# Substitution notes on a minibinder for TsaE

The target is the tRNA threonylcarbamoyladenosine biosynthesis protein TsaE, from Bacteria.

Target sequence: MKKVSNSVTSTLKIGRIISRHLQPGDIILLYGALGAGKTVLAKGIAQGLGISKDKVISPTFVLLRVHKGKHPLHHFDFYRLKAPHDILALGYEEYFYSEGITLIEWPERLKFLLPKEFLKIKLSAKAANSRVLEFIARGPAYKRLLGKFNEDLRD

Starting binder sequence: MRKIKLRVEDGELVEINSEADDEEREDVRRFNRLLRSRAVRLRKVVYDENGEIKFMIFESEKGGDKYLNVLFAEDIIAGIRFILDFLSQ

In silico complex, binder last:
């Protein structure tokens, strides 16, 4: 499924719509280059979970944020950890497979650690203020989740 | 240019190569006060093949949220300053 967003406001709204159907244990992978809008989408998702979007910041030295909201939000950014063995050292599994929603920026760092089932969202620039969001479901639960997003984004 | 090298000794960061200036030494002292008060907690130290610190992982809390920070040896003072500023608001 592909969706075009023409503004920061539109990307935030897509994030809020996505959040309506997320449940504890859901894993969301955010792909895209620096500046593709991943943090803006993350802000929208957090906002829909009752977390102030101002708490969602672009990481430099922040690797994991655990926000309290309607559901716990475990927000990883693996930009600075390039080797999967360094990611293992974090004890990350308690967050990937616990009660809460897991949101991962730079998931390509995971390599062999990548979970088998997930929702992937790839953001790419279409124009200066326009983004393409591509949604890819892996696993039956995530295919059903994506179907719910299709219905809501149609409205 | 030589980088500042630190080790962990008795739960605190100790400079081992005398490259830090006065401001950088003060930054390390301020950070060590946060470690002593448990406002920041050391979670992990990862060493390279030479036994030197590759990176460290620190845990802190702000506004009821938990944060893990990764500080690499090559920019360790910048990472310390980030955490000091982040927690000071």
């Amino acid at each position: 499924m592909k969706k075009v967003s023409n503004s920061v406001t539109s990307t935030l709204k897509i994030g809020r719509i996505i959040s309506r159907h997320l449940q504890p244990g859901d894993i969301i992978l955010l792909y895209g280059a620096l500046g593709a809008g991943k943090t803006v989408l993350a802000k929208g998702i957090a906002q829909g979970l009752g977390i102030s979007k101002d708490k969602v910041i672009s990481p430099t030295f922040v690797l994991l944020r655990v926000h309290k909201g309607k559901h716990p939000l475990h927000h990883f950014d693996f930009y600075r950890l390039k080797a999967p063995h360094d990611i293992l050292a974090l004890g990350y599994e308690e967050y990937f497979y616990s009660e809460g929603i897991t949101l991962i920026e730079w998931p390509e760092r995971l390599k062999f650690l990548l979970p088998k089932e997930f929702l992937k969202i790839k953001l790419s620039a279409k124009a200066a203020n326009s983004r393409v969001l591509e949604f890819i479901a892996r696993g039956p639960a995530y295919k059903r989740l994506l179907g719910k997003f299709n219905e809501d984004l149609r409205d | 240019m030589r980088k500042i090298k630190l080790r962990v000794e008795d739960g605190e960061l100790v400079e081992i190569n005398s490259e830090a200036d006065d401001e950088e030494r003060e930054d390390v002292r301020r950070f060590n006060r946060l470690l002593r008060s448990r406002a920041v907690r050391l979670r992990k130290v990862v060493y390279d093949e030479n036994g030197e610190i590759k990176f460290m992982i620190f845990e802190s809390e702000k506004g009821g949220d938990k944060y893990l920070n990764v500080l690499f040896a090559e920019d360790i003072i910048a990472g310390i300053r980030f955490i000091l500023d982040f927690l000071s608001q």

Every structure, contact and outcome in these notes is computed; the binding calls express predicted interface quality, and no experiment stands behind them.

1. The first mutant carries E19->D. Binder E19 sits in a loop and has no lasting contact with the target. Of the two, the running best (here the starting design) and the E19->D variant, the better predicted binder is neither, and the starting design stays the running best. D19 also finds no target residue to hold. The likely reason is simple: the substitution keeps the negative charge and lies away from the interface.

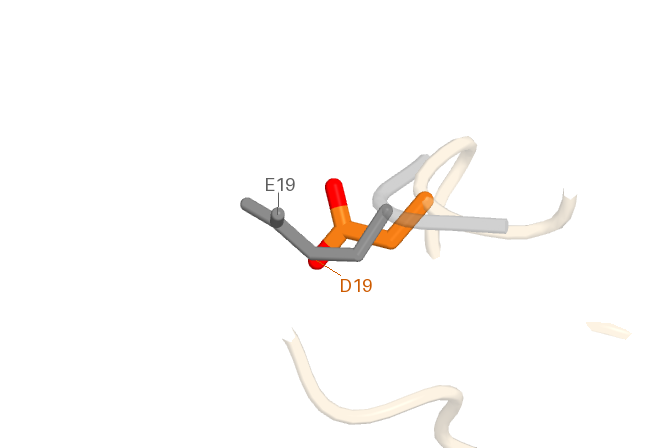
Close-up of E19->D, with the old side chain in gray and the new one in orange; target residues are shown in blue in these close-ups, but none is near enough to be drawn here. Dashes in these pictures mark polar contacts in a single prediction; the text goes by what most predictions agree on, which may be fewer bonds.

2. This mutant combines G64->I, N69->K and F72->Y. In the running best, binder G64, in a loop, only grazes target K68; N69, in strand 5, hydrogen-bonds to the backbone of target F61; F72, also in strand 5, lies against target R80 and L81. Relative to the running best, the predicted affinity is neither raised nor lowered, so the triple is not carried forward. I64 now rests on K68, K69 on V62, and Y72 on K82 and D86, with hydrogen bonds to D86 and to the backbone of K82. N69's bond to F61 is gone, as is D65's to the backbone of K68. Gains and losses may offset each other, but the three substitutions cannot be separated here.

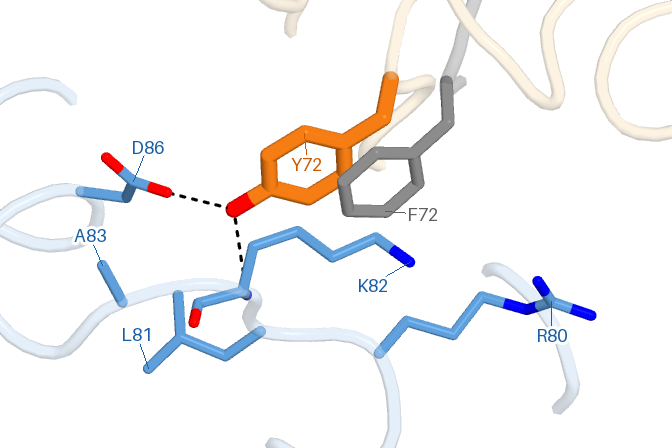
Close-up of F72->Y, with target residues R80, L81, K82, A83 and D86.

3. Three substitutions come together: F55->Y, I57->K and F82->L. Binder F55 and I57 are in strand 4, where F55 touches target L81 and D86, and I57 touches L90. F82, in helix 2, covers target F61 and V62. This triple on the target: probable impairment, and a large one. The running best is unchanged. The model does not settle on a trustworthy placement for the mutant, so there are no new contacts to read. One plausible contributor is I57->K, which puts a charge where a greasy side chain met a leucine, but the other two changes could matter as much.

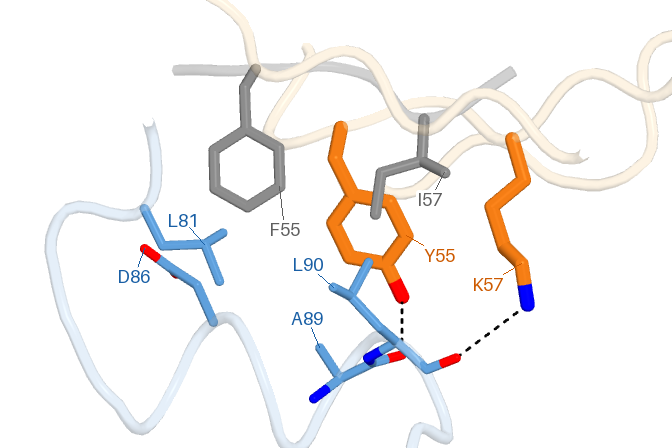
Close-up of F55->Y and I57->K, with target residues L81, D86, A89 and L90.

4. Here F72->Y is made alone. Binder F72, in strand 5, lies against target R80 and L81. If F72->Y is introduced, the predicted verdict for binding is no change, and the running best stays. Y72 touches L81, K82 and D86, and hydrogen-bonds to D86 and to the backbone of K82. Elsewhere, binder E74 gains a salt bridge with K82, while F55 loses its contact with L81. Tyrosine keeps the aromatic ring and adds a polar group, which probably explains why the position tolerates it; the extra hydrogen bonds bring no predicted gain.

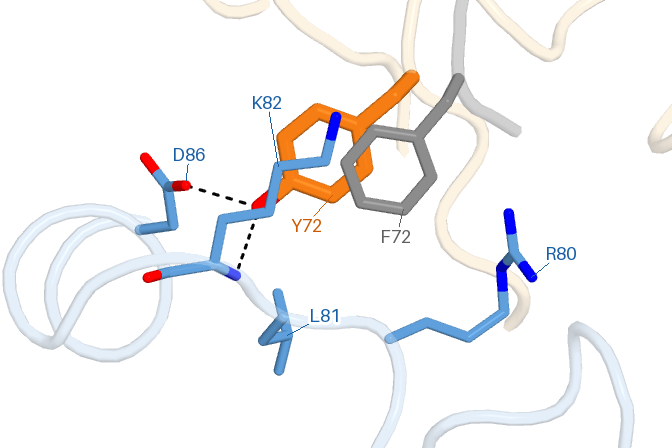
Close-up of F72->Y made alone, with target residues R80, L81, K82 and D86.

5. This mutant carries K54->A, D75->F and A78->N. Binder K54, in strand 4, forms a salt bridge with target D86. D75, in a loop, forms one with R80 and also touches F61. A78, in helix 2, makes slight contact with F61. The triple is evaluated for its effect on binding, and the predicted call is strongly unfavorable; the running best is kept. Again the modelled complex is too uncertain to give new contacts. Two of the substitutions remove charges that were paired with opposite charges on the target, a likely part of the loss, though the share of each change is unknown.

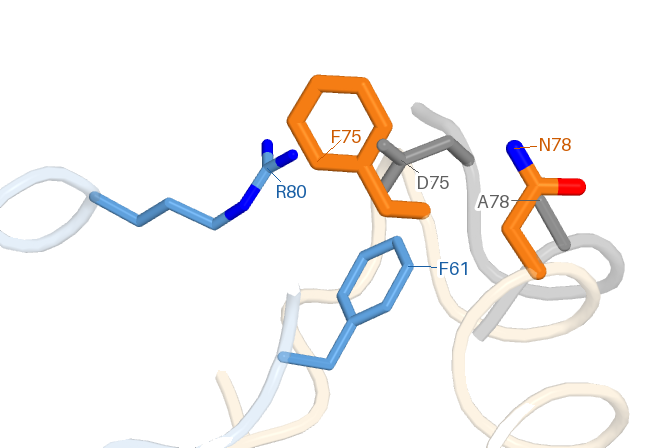
Close-up of D75->F and A78->N, with target residues F61 and R80.

6. The substitutions are G64->A, D65->S and G79->A. Binder G64, in a loop, grazes target K68, and G79, in helix 2, grazes F61. D65, in strand 5, does more: a salt bridge with K55, a hydrogen bond to H67, another to the backbone of K68, and contact with V66 and H67. With these three changes, the binder is expected to bind far less tightly, and the running best stands. No dependable pose emerges. Serine cannot replace the negative charge of D65 beside K55, which may contribute, but the two glycine changes are not ruled out.

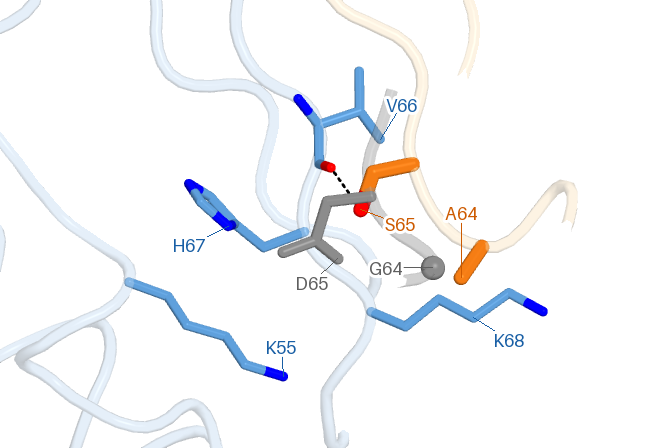
Close-up of D65->S and G64->A, with target residues K55, V66, H67 and K68.

7. D75->E is tested alone. Binder D75, in its loop, pairs with target R80 in a salt bridge and touches F61. Of the running best and the D75->E variant, the better predicted binder is neither, and the running best is retained. E75 keeps both the salt bridge with R80 and the contact with F61. The shared negative charge is the likely reason the swap is neutral.

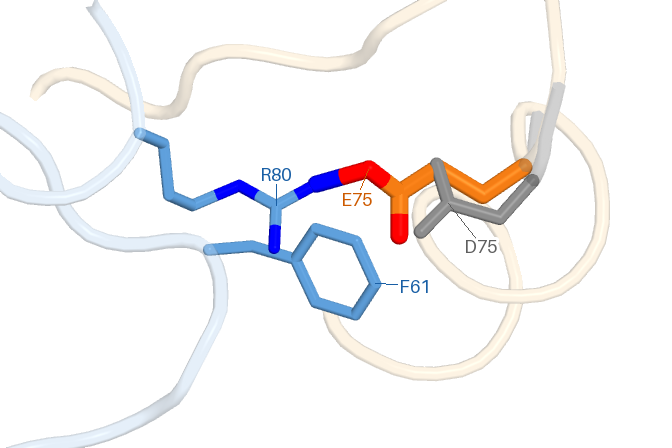
Close-up of D75->E, with target residues F61 and R80.

8. Consider A78->S. Binder A78, in helix 2, only brushes target F61. Relative to the running best, the predicted affinity is neither raised nor lowered, and the substitution is not kept. S78 makes a fuller contact with F61. Serine is nearly as small as alanine, so the helix probably accommodates it easily, while a small polar side chain has little to offer an aromatic ring.

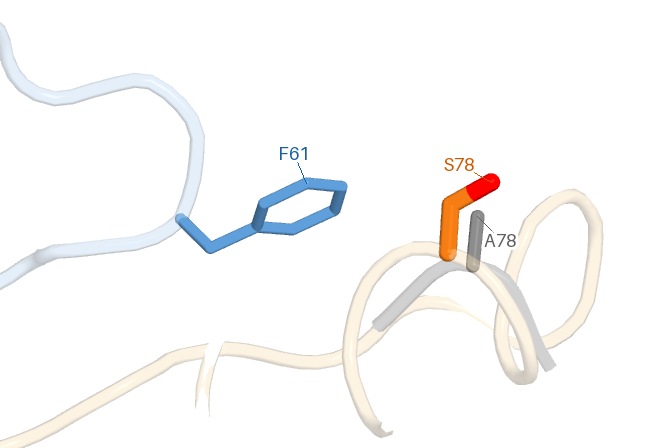
Close-up of A78->S, with target residue F61.

9. This mutant has K66->R. Binder K66, in strand 5, pairs backbone to backbone with target V66, lies against that same residue, and hydrogen-bonds to Y95. K66->R on the target: probable wash, with the running best unchanged. R66 reproduces all of these contacts. Both side chains are long and positively charged, which fits the lack of any predicted difference.

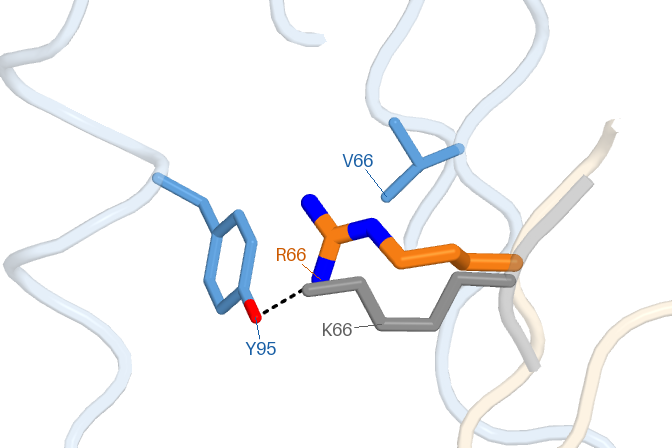
Close-up of K66->R, with target residues V66 and Y95.

10. N69->F is made alone. Binder N69, in strand 5, hydrogen-bonds to the backbone of target F61. If N69->F is introduced, the predicted verdict for binding is improvement, and this variant becomes the running best. F69 gives up that hydrogen bond and lies against V62 instead. Nearby in the binder, L68 gains contact with L63, V70 with R80, and L71 with F61. A large nonpolar ring is a natural partner for valine, and that probably outweighs the lost hydrogen bond.

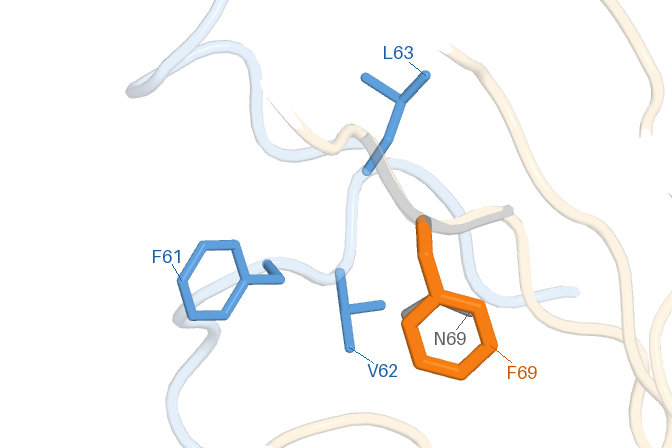
Close-up of N69->F, with target residues F61, V62 and L63.

11. The next mutant, built on F69, has D65->E. Binder D65, in strand 5, holds target K55 by a salt bridge, hydrogen-bonds to H67 and to the backbone of K68, and touches H67. D65->E is evaluated for its effect on binding, and the predicted call is unfavorable; D65 stays. E65 keeps H67 and still touches K55, but the salt bridge and the bond to the K68 backbone are gone, as is the backbone hydrogen bond from binder G63 to K55. The charge is the same, so the longer side chain is the likely problem.

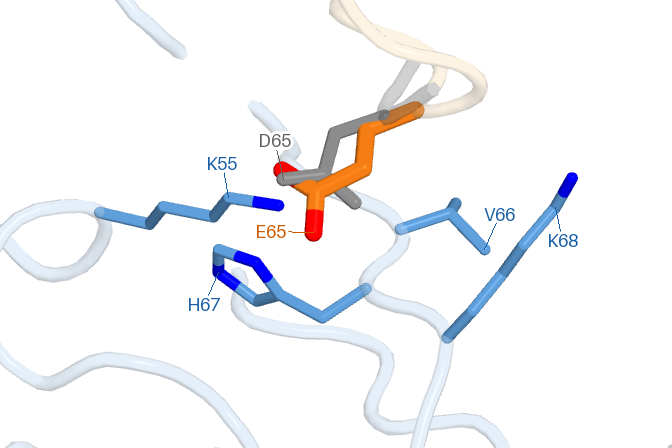
Close-up of D65->E, with target residues K55, V66, H67 and K68.

12. R43->H changes binder strand 3, where R43 makes only slight contact with target E94 and Y95. With R43->H, the binder is expected to bind just as tightly, and the running best is kept. H43 has no lasting contact with the target. Some contacts elsewhere also drop out: D65 to the backbone of K68, L68 to L63, and L71 to F61. R43 contributes little to begin with, which probably explains the neutral call at this position.

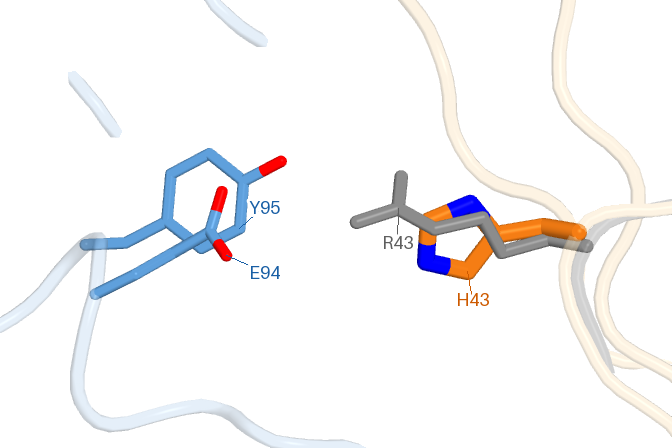
Close-up of R43->H, with target residues E94 and Y95.

13. D65->R returns to binder strand 5, where D65 has its salt bridge with target K55, its hydrogen bonds to H67 and the K68 backbone, and its contact with H67. Of the running best and the D65->R variant, the better predicted binder is the running best, which therefore stays. R65 still touches K55 and H67 and hydrogen-bonds to H67, but the salt bridge and the K68 bond are lost, along with the backbone bond from G63 to K55. Arginine is both larger than aspartate and opposite in charge, so it probably sits poorly beside a lysine.

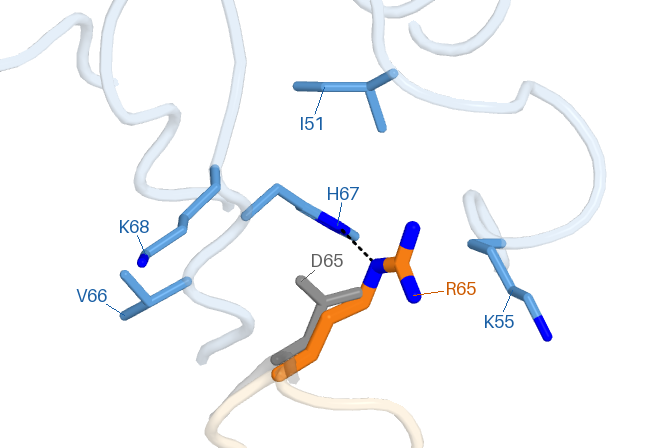
Close-up of D65->R, with target residues I51, K55, V66, H67 and K68.

14. Consider V70->L. Binder V70, in strand 5, pairs backbone to backbone with target F61 and touches L63, R80 and L81. Relative to the running best, the predicted affinity is raised, and V70->L is carried forward. L70 keeps the backbone pairing and the contact with L81, but not those with L63 and R80. Binder L68, F72 and F86 each lose a contact too, with L63, L81 and I57 respectively. The contact list gets shorter, so it does not explain the gain; the position evidently accepts a larger nonpolar side chain.

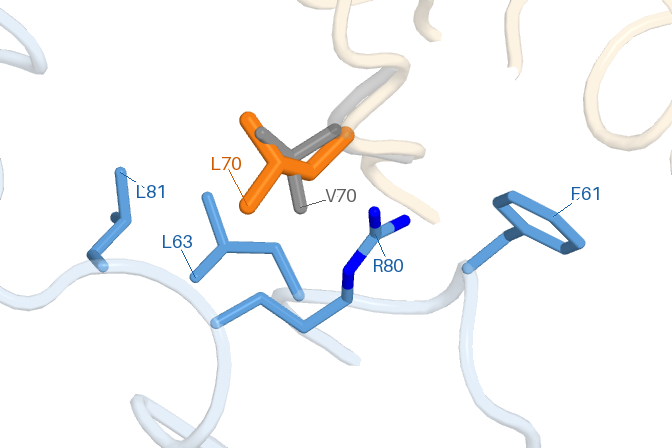
Close-up of V70->L, with target residues F61, L63, R80 and L81.

15. K66->R is tried again, now with F69 and L70 in place. Binder K66 still pairs with the backbone of target V66, touches V66 and hydrogen-bonds to Y95. K66->R on the target: probable wash once more, and K66 stays. R66 keeps its hold on V66 but loses the hydrogen bond to Y95. Binder L68 gains contact with Y95, while I57 loses L90. The retained positive charge and backbone pairing probably matter more than the single bond to Y95.

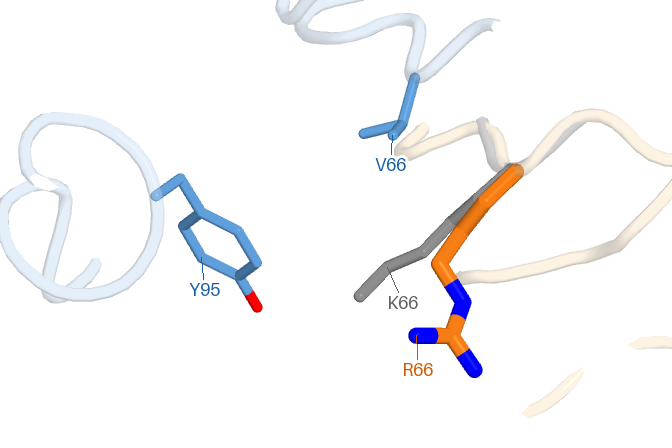
Close-up of K66->R in the updated design, with target residues V66 and Y95.

16. G63->D alters a binder loop residue whose backbone hydrogen-bonds to target K55. If G63->D is introduced, the predicted verdict for binding is no change, and G63 remains. D63 only skims K55, and the backbone hydrogen bond is gone. An acidic side chain near a lysine might be expected to help, but no salt bridge appears; that may be why nothing is gained.

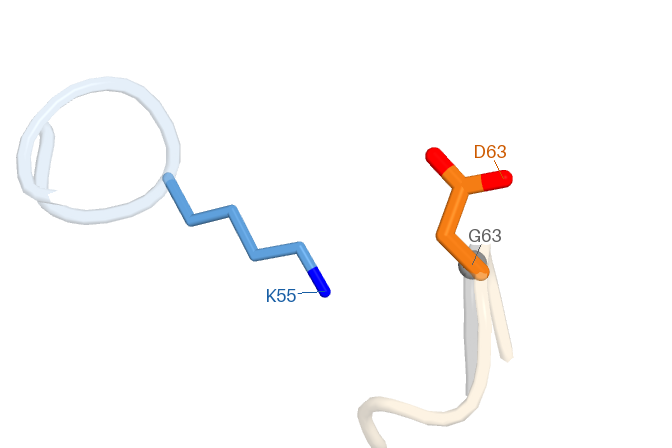
Close-up of G63->D, with target residue K55.

17. Three substitutions arrive together: K44->H, G64->N and L68->E. Binder K44, in strand 3, touches target A89; G64, in a loop, grazes K68; L68, in strand 5, pairs backbone to backbone with L63 and L64 and lies against L64. The triple is evaluated for its effect on binding, and the predicted call is favorable; all three are carried forward. H44 now touches L90, and N64 rests on K68. E68 keeps the backbone pairing and L64, and adds contact and a hydrogen bond with Y92. D65 loses its salt bridge with K55 and its bond to the K68 backbone, and G63 loses its bond to K55. The polar link from E68 to Y92 may help, but the gain belongs to the set.

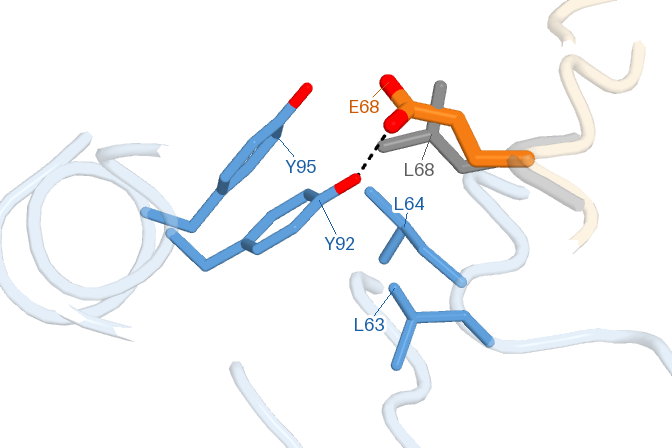
Close-up of L68->E, with target residues L63, L64, Y92 and Y95.

18. The last mutant has H44->Q. Binder H44, in strand 3, lies against target L90. With H44->Q, the binder is expected to bind just as tightly, and H44 stays. Q44 keeps the contact with L90. Binder R43 gains contact with Y92 and a hydrogen bond to the backbone of L90, and L70 gains L63, while I57 loses Y92. Both side chains are polar and mid-sized, which probably makes them interchangeable here.

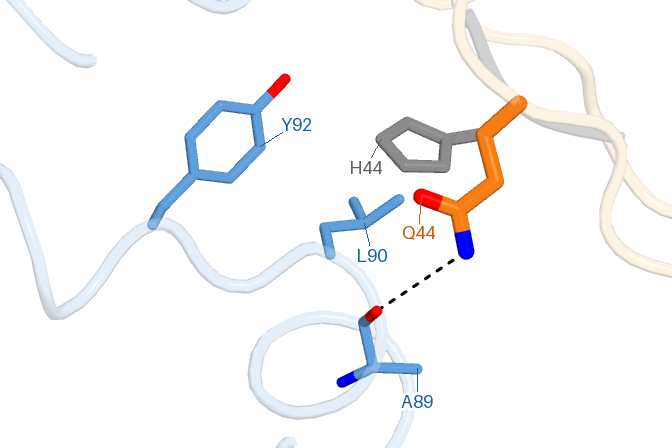
Close-up of H44->Q, with target residues A89, L90 and Y92.

The overall best is the mutant from trial 17, which differs from the start by K44->H, G64->N, L68->E, N69->F and V70->L. It is predicted to bind far better than the starting design, with a confidently modelled interface.

Final binder sequence: MRKIKLRVEDGELVEINSEADDEEREDVRRFNRLLRSRAVRLRHVVYDENGEIKFMIFESEKGNDKYEFLLFAEDIIAGIRFILDFLSQ

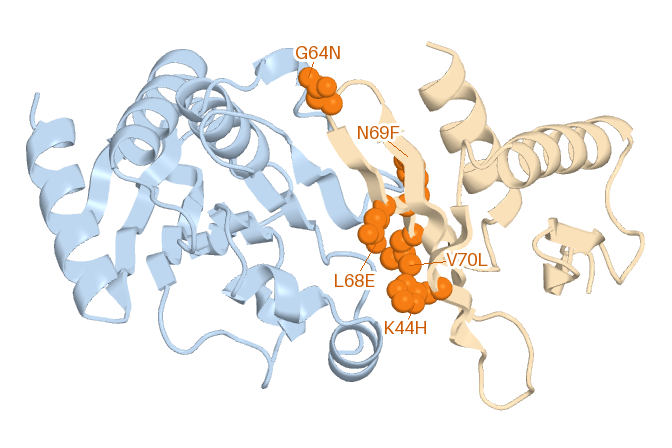
The whole final complex, with the target in pale blue, the binder in pale orange, and the side chains that differ from the start as orange spheres.

What this target wants, as far as the predictions go, is a binder strand running through positions 65 to 70 and pairing with target residues 61 to 66. Position 69 favors a large aromatic side chain over V62: phenylalanine alone brings a predicted gain, while lysine, tested only in company, brings none. Position 70 favors leucine over valine. Position 66 takes either lysine or arginine.

Position 65 favors aspartate. Glutamate and arginine are both predicted to be worse, and serine appears only in a failed triple. Its salt bridge with K55 is not indispensable, however, since the final design lacks it and keeps the contacts with H67.

Around the edges, an acid at position 75 suits R80, and aspartate and glutamate serve equally. Position 72 accepts phenylalanine or tyrosine. K54 facing D86, and the nonpolar F55, I57 and F82 facing L81, L90, F61 and V62, are best left alone: they change only within triples predicted to fail badly, so the evidence for each is suggestive. Histidine 44, asparagine 64 and glutamate 68 are favored as a set, with glutamine an equal stand-in at 44.

The predictions advise against stripping charges that face opposite charges, burying a charge among the nonpolar contacts, or enlarging D65. They also caution against counting contacts: F72->Y adds hydrogen bonds without a predicted gain, while V70->L loses contacts and is still predicted to improve binding.